Client: Which surface of the target does this nanobody cover?

Consultant: A largely hydrophobic patch of strands, with neighbouring loops and a helix, on an archaeal DUF424 domain-containing protein. The structures, and every verdict on whether binding rises, falls or holds, are computed rather than measured.

Client: The target sequence is: MNIVMKITEIRGEILLAAADSDILGKKFREKNLHIEVFPSFYGEVKVTDEMFISSLNMCTIANLVGKHTVELAIENGYIDKDNVLYIDGVPYAQYAKMFQ

The starting nanobody is: EVQLLESGGGEVQPGGSLRLSCAASGFTLQIFPTSWYRQAPGKQREWVSTIVMDGTTYYAESVKGRFTISRDNAKNTLYLQMSSLRAEDTAVYYCAKSPYLGVFDPDGEITPDYWGQGTLVTVKP

Backbone model:
């Protein structure tokens, strides 16, 4: 299992934070931009690819970091590849269902 | 739709205080990094302060110790408490929403995806 994830409910939003398991706890920086893959935010529980995709379907917001995690979200239609942010070569993507 | 509505601007004497408010709708303010920016006449817009989901706050060096960013999550409202105001603080102040949750951007290199209309702060000579 190559993904860690955590689901958090905040004021009616269902936030899915997911990352490649091999980058958990790491920090990436390019120029003044930086991401840190906090275990407290992304979780420490490893999940299957199917569990991750199911959670993507149910969440209202997703915060995704890492090649495997982001590629899976792209392949399943949740993320447009042209909207991926790269920091130190690490892909970051965000998905949101905004209420109308 | 996402909307950001600033208020609280006005005229103040040097050394005075003002509190700016930004009412947010169309998104949950607590989740997304939200920021104050300002633009003085004839100058480029500059980043002032950001608050992120866990409540951590960041400040431009020019305002550290004088300005405090905060929020009321129940009212979905962002605040900027300004004190020890100086002439160089005269500007239109904007509330802004970041598109990204987990990217630290202290120099404002990532453009906010939504902006308020701004509120004018004038520090009199």
């Amino acid at each position: 299992m190559n993904i860690v994830m955590k689901i958090t409910e905040i004021r009616g939003e269902i936030l899915l934070a997911a990352a490649d398991s091999d980058i958990l706890g790491k920090k990436f920086r390019e120029k003044n931009l930086h991401i840190e893959v906090f275990p407290s935010f992304y979780g420490e529980v490893k999940v299957t690819d199917e569990m991750f995709i199911s959670s993507l379907n149910m969440c209202t917001i997703a915060n995704l970091v890492g090649k495997h995690t982001v590629e899976l979200a792209i392949e399943n239609g949740y993320i447009d590849k042209d909207n991926v942010l790269y920091i130190d070569g690490v892909p970051y993507a965000q998905y949101a269902k905004m209420f109308q | 739709e996402v909307q950001l509505l600033e208020s609280g601007g006005g005229e103040v004497q040097p050394g005075g205080s003002l509190r700016l408010s930004c009412a947010a709708s169309g998104f949950t303010l607590q989740i997304f990094p939200t920021s104050w920016y300002r633009q003085a006449p004839g100058k480029q817009r500059e980043w002032v302060s950001t608050i992120v989901m866990d409540g951590t706050t960041y400040y431009a060096e020019s305002v550290k110790g004088r300005f405090t960013i905060s929020r009321d999550n129940a009212k979905n409202t962002l605040y900027l408490q300004m004190s020890s105001l100086r002439a160089e603080d005269t500007a239109v102040y904007y509330c802004a929403k970041s598109p990204y949750l987990g990217v630290f951007d202290p120099d404002g290199e990532i453009t906010p995806d939504y902006w308020g209309q701004g509120t004018l702060v004038t520090v009199k000579p």

Numbering runs sequentially along each chain, with no antibody scheme. Each mutant is built on the template, meaning the best design so far.

In the binder's CDR2, Met53 rests against target Ile10, Leu15 and Phe41. Is binding up, down or flat after M53R?

Consultant: Down, by prediction. No reliable bound arrangement emerges, so the new contacts are unknown. A charged arginine probably suits this greasy patch poorly.

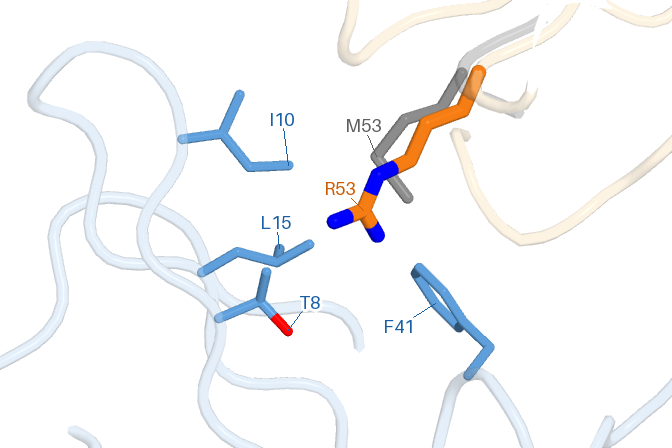
M53R beside target Ile10, Leu15 and Phe41, with the old side chain gray, the new one orange and target residues blue. In every panel, a dashed line is a polar contact in that particular model; the text goes by what most predictions agree on, which may be fewer bonds.

Client: Tyr100 in CDR3 touches target Leu85 and Tyr92. Does Y100L strengthen binding?

Consultant: No, predicted binding stays about the same, and the template stands. Leucine keeps the Tyr92 contact but loses Leu85, suggesting that a smaller hydrophobic group suffices here.

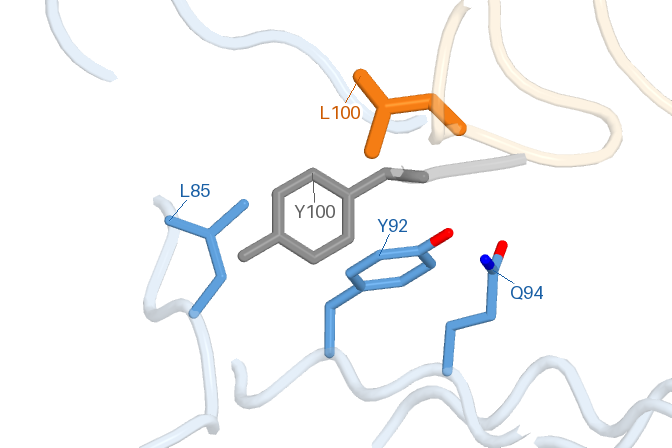
Y100L with target Leu85, Tyr92 and Gln94.

Client: Thr28 in CDR1 hydrogen-bonds to target Glu13, while Val103 in CDR3 nestles among target Leu33, Ile35, Ile87 and Tyr92. Is T28S with V103Y a good or bad idea for binding?

Consultant: Bad; computed binding drops, and the nanobody's placement becomes uncertain. Tyrosine may be too bulky for valine's niche, but the two effects cannot be separated.

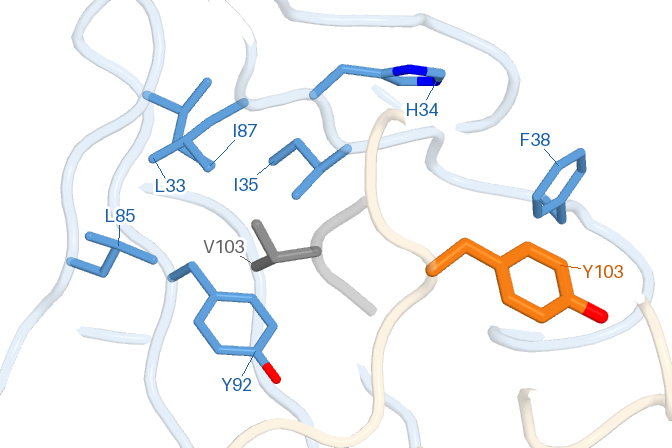
V103Y, laid onto the template's pose, among target Leu33, Ile35, Ile87 and Tyr92.

Client: T28K alone replaces that same partner of target Glu13. Does this mutant hold on more tightly?

Consultant: Seemingly not; its modelled grip loosens. Lysine might look like a natural match for glutamate, but there is no trustworthy structure to show a salt bridge or explain the loss.

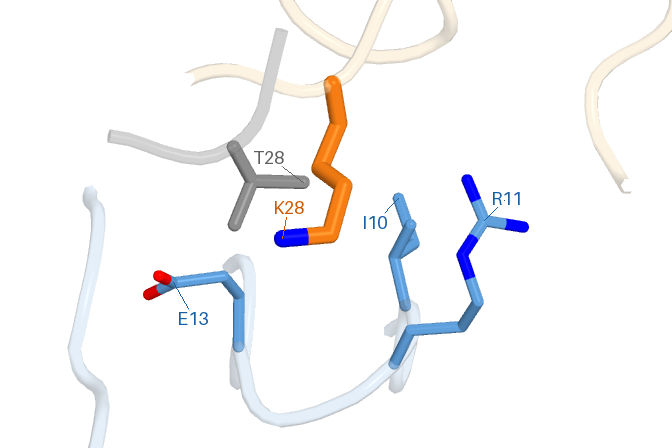
T28K near target Ile10, Arg11 and Glu13.

Client: T28R changes that threonine again, and E109H replaces a CDR3 glutamate that touches and hydrogen-bonds to target Asn32. Together, up, down or flat?

Consultant: Predicted binding is down, with no dependable picture of the complex. Both hydrogen bonds are at risk, so either substitution could be responsible.

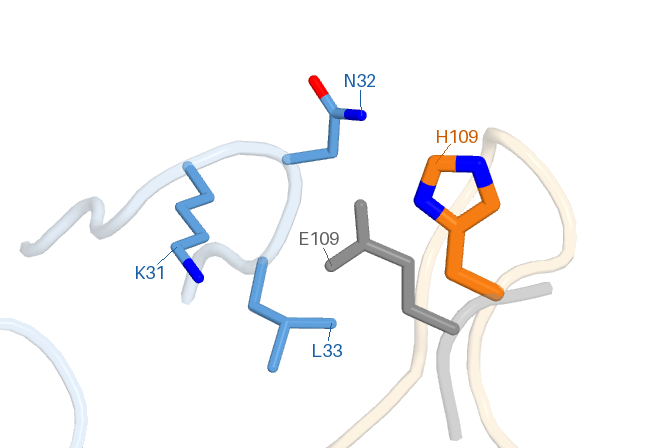
E109H, superimposed on the template's pose, near target Lys31, Asn32 and Leu33.

Client: Binder Tyr100 lies against target Leu85 and Tyr92, and binder Gly102 makes a backbone hydrogen bond to that Tyr92. Does Y100K with G102A strengthen binding?

Consultant: No, binding is expected to weaken, and the bound geometry is unresolved. Lysine may bring charge onto a nonpolar surface, or alanine may constrain the loop; neither is tested alone.

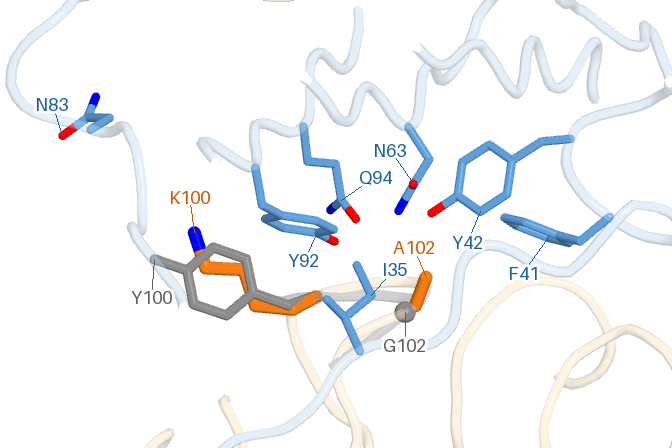
G102A and Y100K with target Phe41, Tyr42, Tyr92 and Gln94.

Client: Gln30 in CDR1 touches target Ile10. Is Q30S a good idea alongside Y100F, which alters the ring lying on target Leu85 and Tyr92?

Consultant: A bad one; predicted binding falls, and no convincing docking emerges. Serine may be too short to reach Ile10, though losing the tyrosine hydroxyl could also matter.

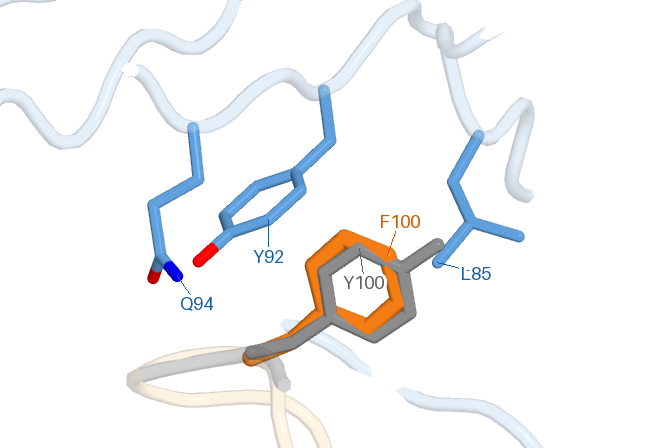
Y100F beside target Leu85, Tyr92 and Gln94.

Client: Phe32 in CDR1 only grazes target Gln94. Does the F32W mutant hold the target more tightly?

Consultant: Seemingly yes, as modelled, and it becomes the template. Trp32 lies against target Gln94, Ala96 and Met98, so the larger ring probably fills space that phenylalanine leaves open. Elsewhere, binder Gln30 gains contact with target Arg11, while binder Leu101 stops packing against target Gln94.

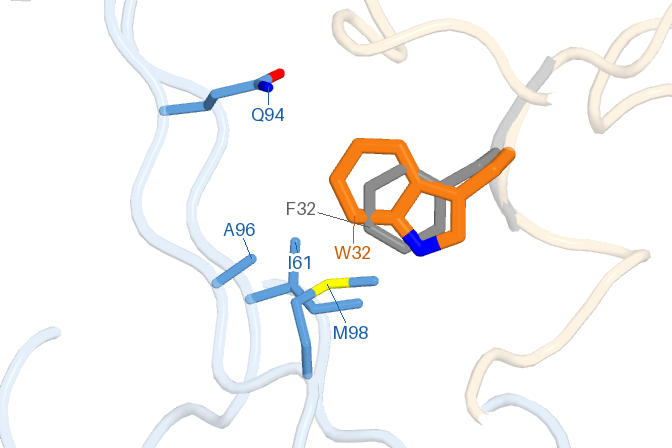
F32W with target Ile61, Gln94, Ala96 and Met98.

Client: Asp105 in CDR3 leans on target Leu33. Where does binding go after D105L: up, down or flat?

Consultant: Flat, by prediction, so the template keeps aspartate. Leu105 meets target His34, and binder Leu101 picks up target Leu15, but binder Val103 loses target Leu33 and Ile87. The gains and losses may cancel.

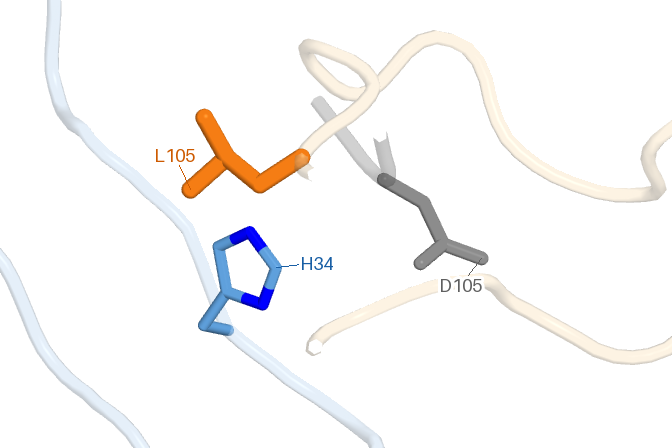
D105L beside target His34, with the old binder laid onto the new pose.

Client: In CDR3, Pro99 and Gly102 make backbone hydrogen bonds to target Gln94 and Tyr92, respectively. Does P99K with G102D strengthen binding?

Consultant: Yes, computed binding strengthens, and both substitutions join the template. The backbone bonds persist, while Asp102 settles against target Phe41 and Tyr42 and hydrogen-bonds to the latter. Binder Pro106 also gains target Arg29 and His34. In exchange, binder Gln30, Trp32 and Phe104 lose their packing against target Arg11, Ala96 and His34, respectively. A carboxylate reaching a tyrosine where glycine offers no side chain is a plausible explanation, but removing proline may also help the loop adjust, so the credit belongs to the pair.

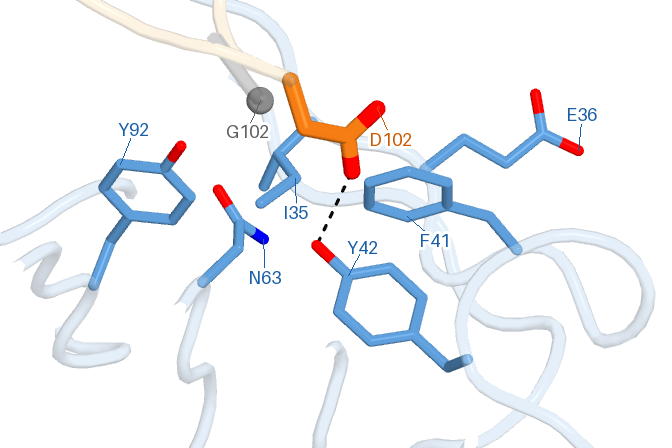
G102D among target Ile35, Phe41, Tyr42 and Tyr92.

Client: Binder Val103 now touches target Leu33, Ile35, Leu85, Ile87 and Tyr92, sharing Leu85 and Tyr92 with binder Tyr100. Y100F with V103Q: good idea or bad?

Consultant: Bad; modelled binding drops. Phe100 keeps both partners, but Gln103 leaves the hydrophobic cluster and merely brushes target His34. Binder Leu101 and Asp102 lose their backbone bonds to target Tyr92, and binder Pro106 loses target Arg29, although Asp102 gains a hydrogen bond to target Asn63. The contacts point toward the polar glutamine, without isolating it.

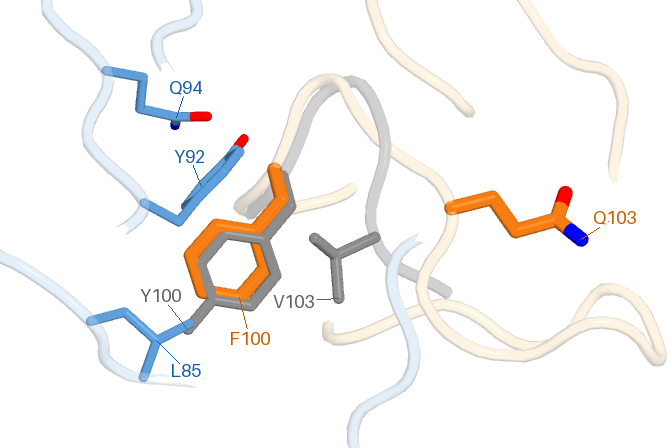
V103Q and Y100F with target Leu85, Tyr92 and Gln94, the old binder overlaid on the new pose.

Client: Binder Thr28 now touches target Arg11 as well as bonding to target Glu13. Does T28Y give a tighter hold?

Consultant: Seemingly not; the predicted grip stays similar, and the template is unchanged. Tyr28 rests against both residues without the hydrogen bond, so broader packing perhaps compensates.

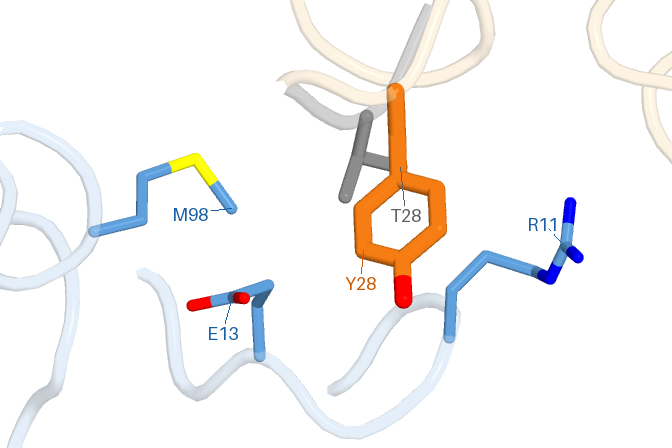
T28Y near target Arg11, Glu13 and Met98.

Client: V103T puts a hydroxyl on the side chain facing target Leu33, Ile35, Leu85, Ile87 and Tyr92. Up, down or flat?

Consultant: Flat in the prediction, so valine stays. Thr103 has no lasting target contact, binder Leu101 loses its backbone bond to target Tyr92, and binder Asp102 loses its packing with target Phe41 and its bond to target Tyr42. However, binder Phe104 moves onto target Leu33, Ile35 and Leu85. That hydrophobic stand-in may explain why so much disruption costs so little.

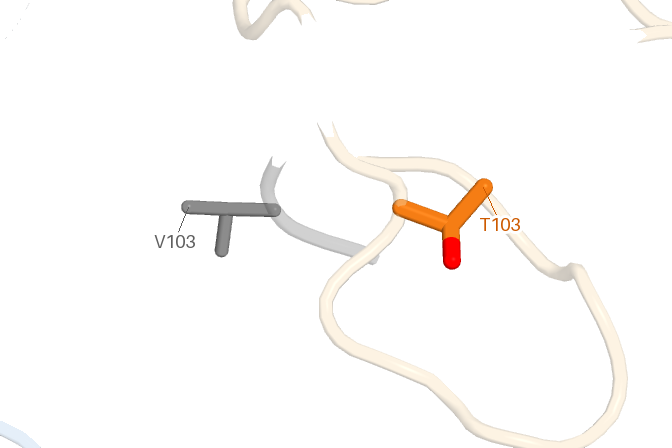
V103T, with the old binder laid onto the new pose and no target residue near enough to draw.

Client: Binder Gln30 still touches target Ile10. Does Q30K strengthen binding?

Consultant: No, predicted binding gets weaker. Lys30 keeps the Ile10 contact, but the binder's framework residue Asn73 loses its backbone hydrogen bond to target Arg11. A positive charge near that arginine may unsettle this edge of the interface.

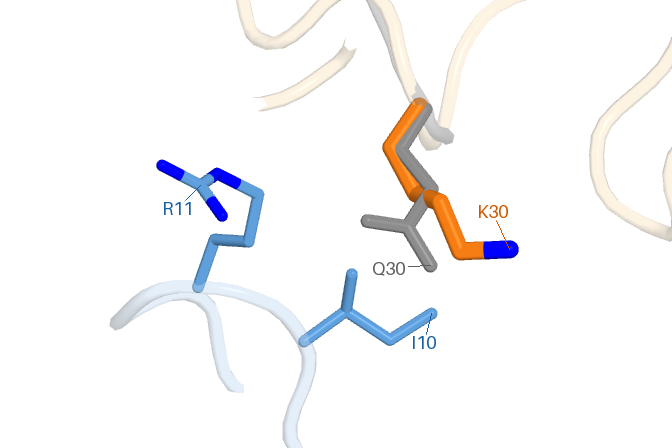
Q30K beside target Ile10 and Arg11.

Client: In the current template, Asp105 only skims target Asn32. Is D105L a good or bad idea here?

Consultant: Good; predicted affinity rises, and Leu105 enters the template. It sits against target Asn32 and Leu33, while binder Phe104 gains a backbone hydrogen bond to target His34. Binder Pro106 shifts from target Arg29 and His34 to Asn32. Leucine plausibly suits the nonpolar Leu33 better than aspartate does, and this time binder Val103 keeps its partners. Since the same substitution is neutral before P99K and G102D, its benefit appears to depend on the surrounding loop.

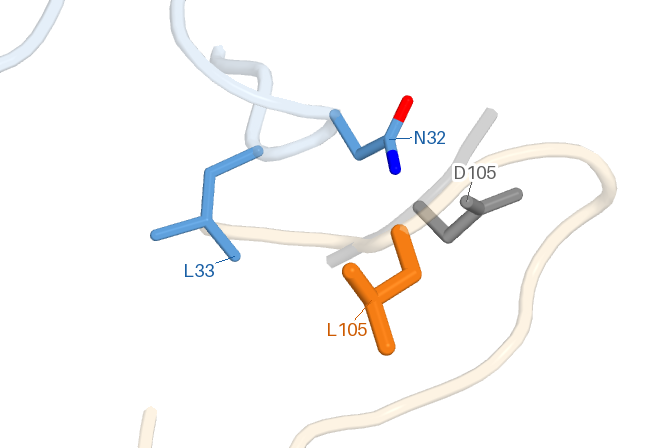
D105L with target Asn32 and Leu33.

Client: V103I enlarges the valine lying among target Leu33, Ile35, Leu85, Ile87 and Tyr92. Does this mutant hold on more tightly?

Consultant: Seemingly not; its computed grip is similar, so the template keeps valine. Ile103 retains those partners except Leu85, and binder Leu101 loses its backbone bond to target Tyr92. The extra carbon appears to be tolerated without adding anything useful.

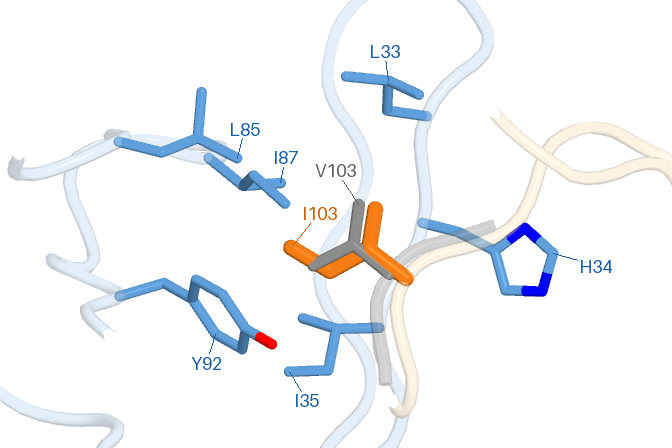
V103I among target Leu33, Ile35, Leu85, Ile87 and Tyr92.

Client: Which design ranks best overall?

Consultant: The one carrying F32W, P99K, G102D and D105L. Its predicted binding is far better than that of the starting nanobody, and its interface is modelled with confidence.

Its sequence is: EVQLLESGGGEVQPGGSLRLSCAASGFTLQIWPTSWYRQAPGKQREWVSTIVMDGTTYYAESVKGRFTISRDNAKNTLYLQMSSLRAEDTAVYYCAKSKYLDVFLPDGEITPDYWGQGTLVTVKP

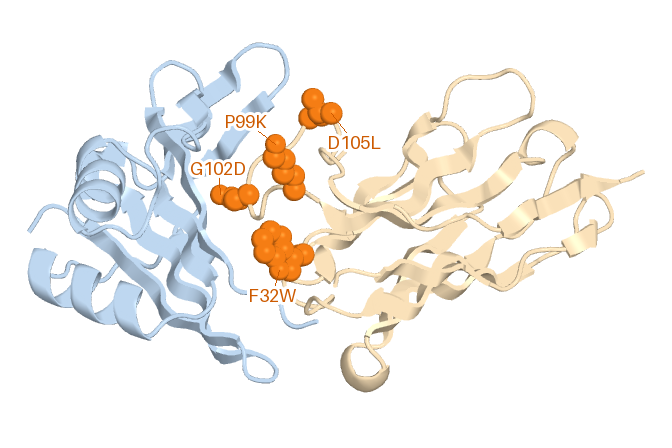
The whole final complex, with the target pale blue, the binder pale orange and side chains that differ from the start as orange spheres.

Client: What does this target want from a binder?

Consultant: The predictions favor a CDR3 anchored by backbone hydrogen bonds, running from binder positions 99, 101, 102 and 104 to the target's Gln94, Tyr92 and His34. Binder position 103 suits a compact hydrophobic side chain, valine or isoleucine, in the cluster around target Ile35 and Ile87, while position 100 accepts tyrosine or leucine. Binder Asp102, reaching target Tyr42, is favored together with Lys99, and in that setting so is Leu105.

Outside CDR3, they favor a large aromatic residue at binder position 32, with tryptophan against target Ile61 and Gln94, and nonpolar cover around target Ile10 from binder Ile31 and Met53. Threonine or tyrosine serves at binder position 28, and glutamine at 30.

They argue against arginine at binder position 53 and lysine at 28 or 30. Tyrosine or glutamine at 103 also looks risky, as do Y100F and the other substitutions in the losing pairs, although none of those is judged alone.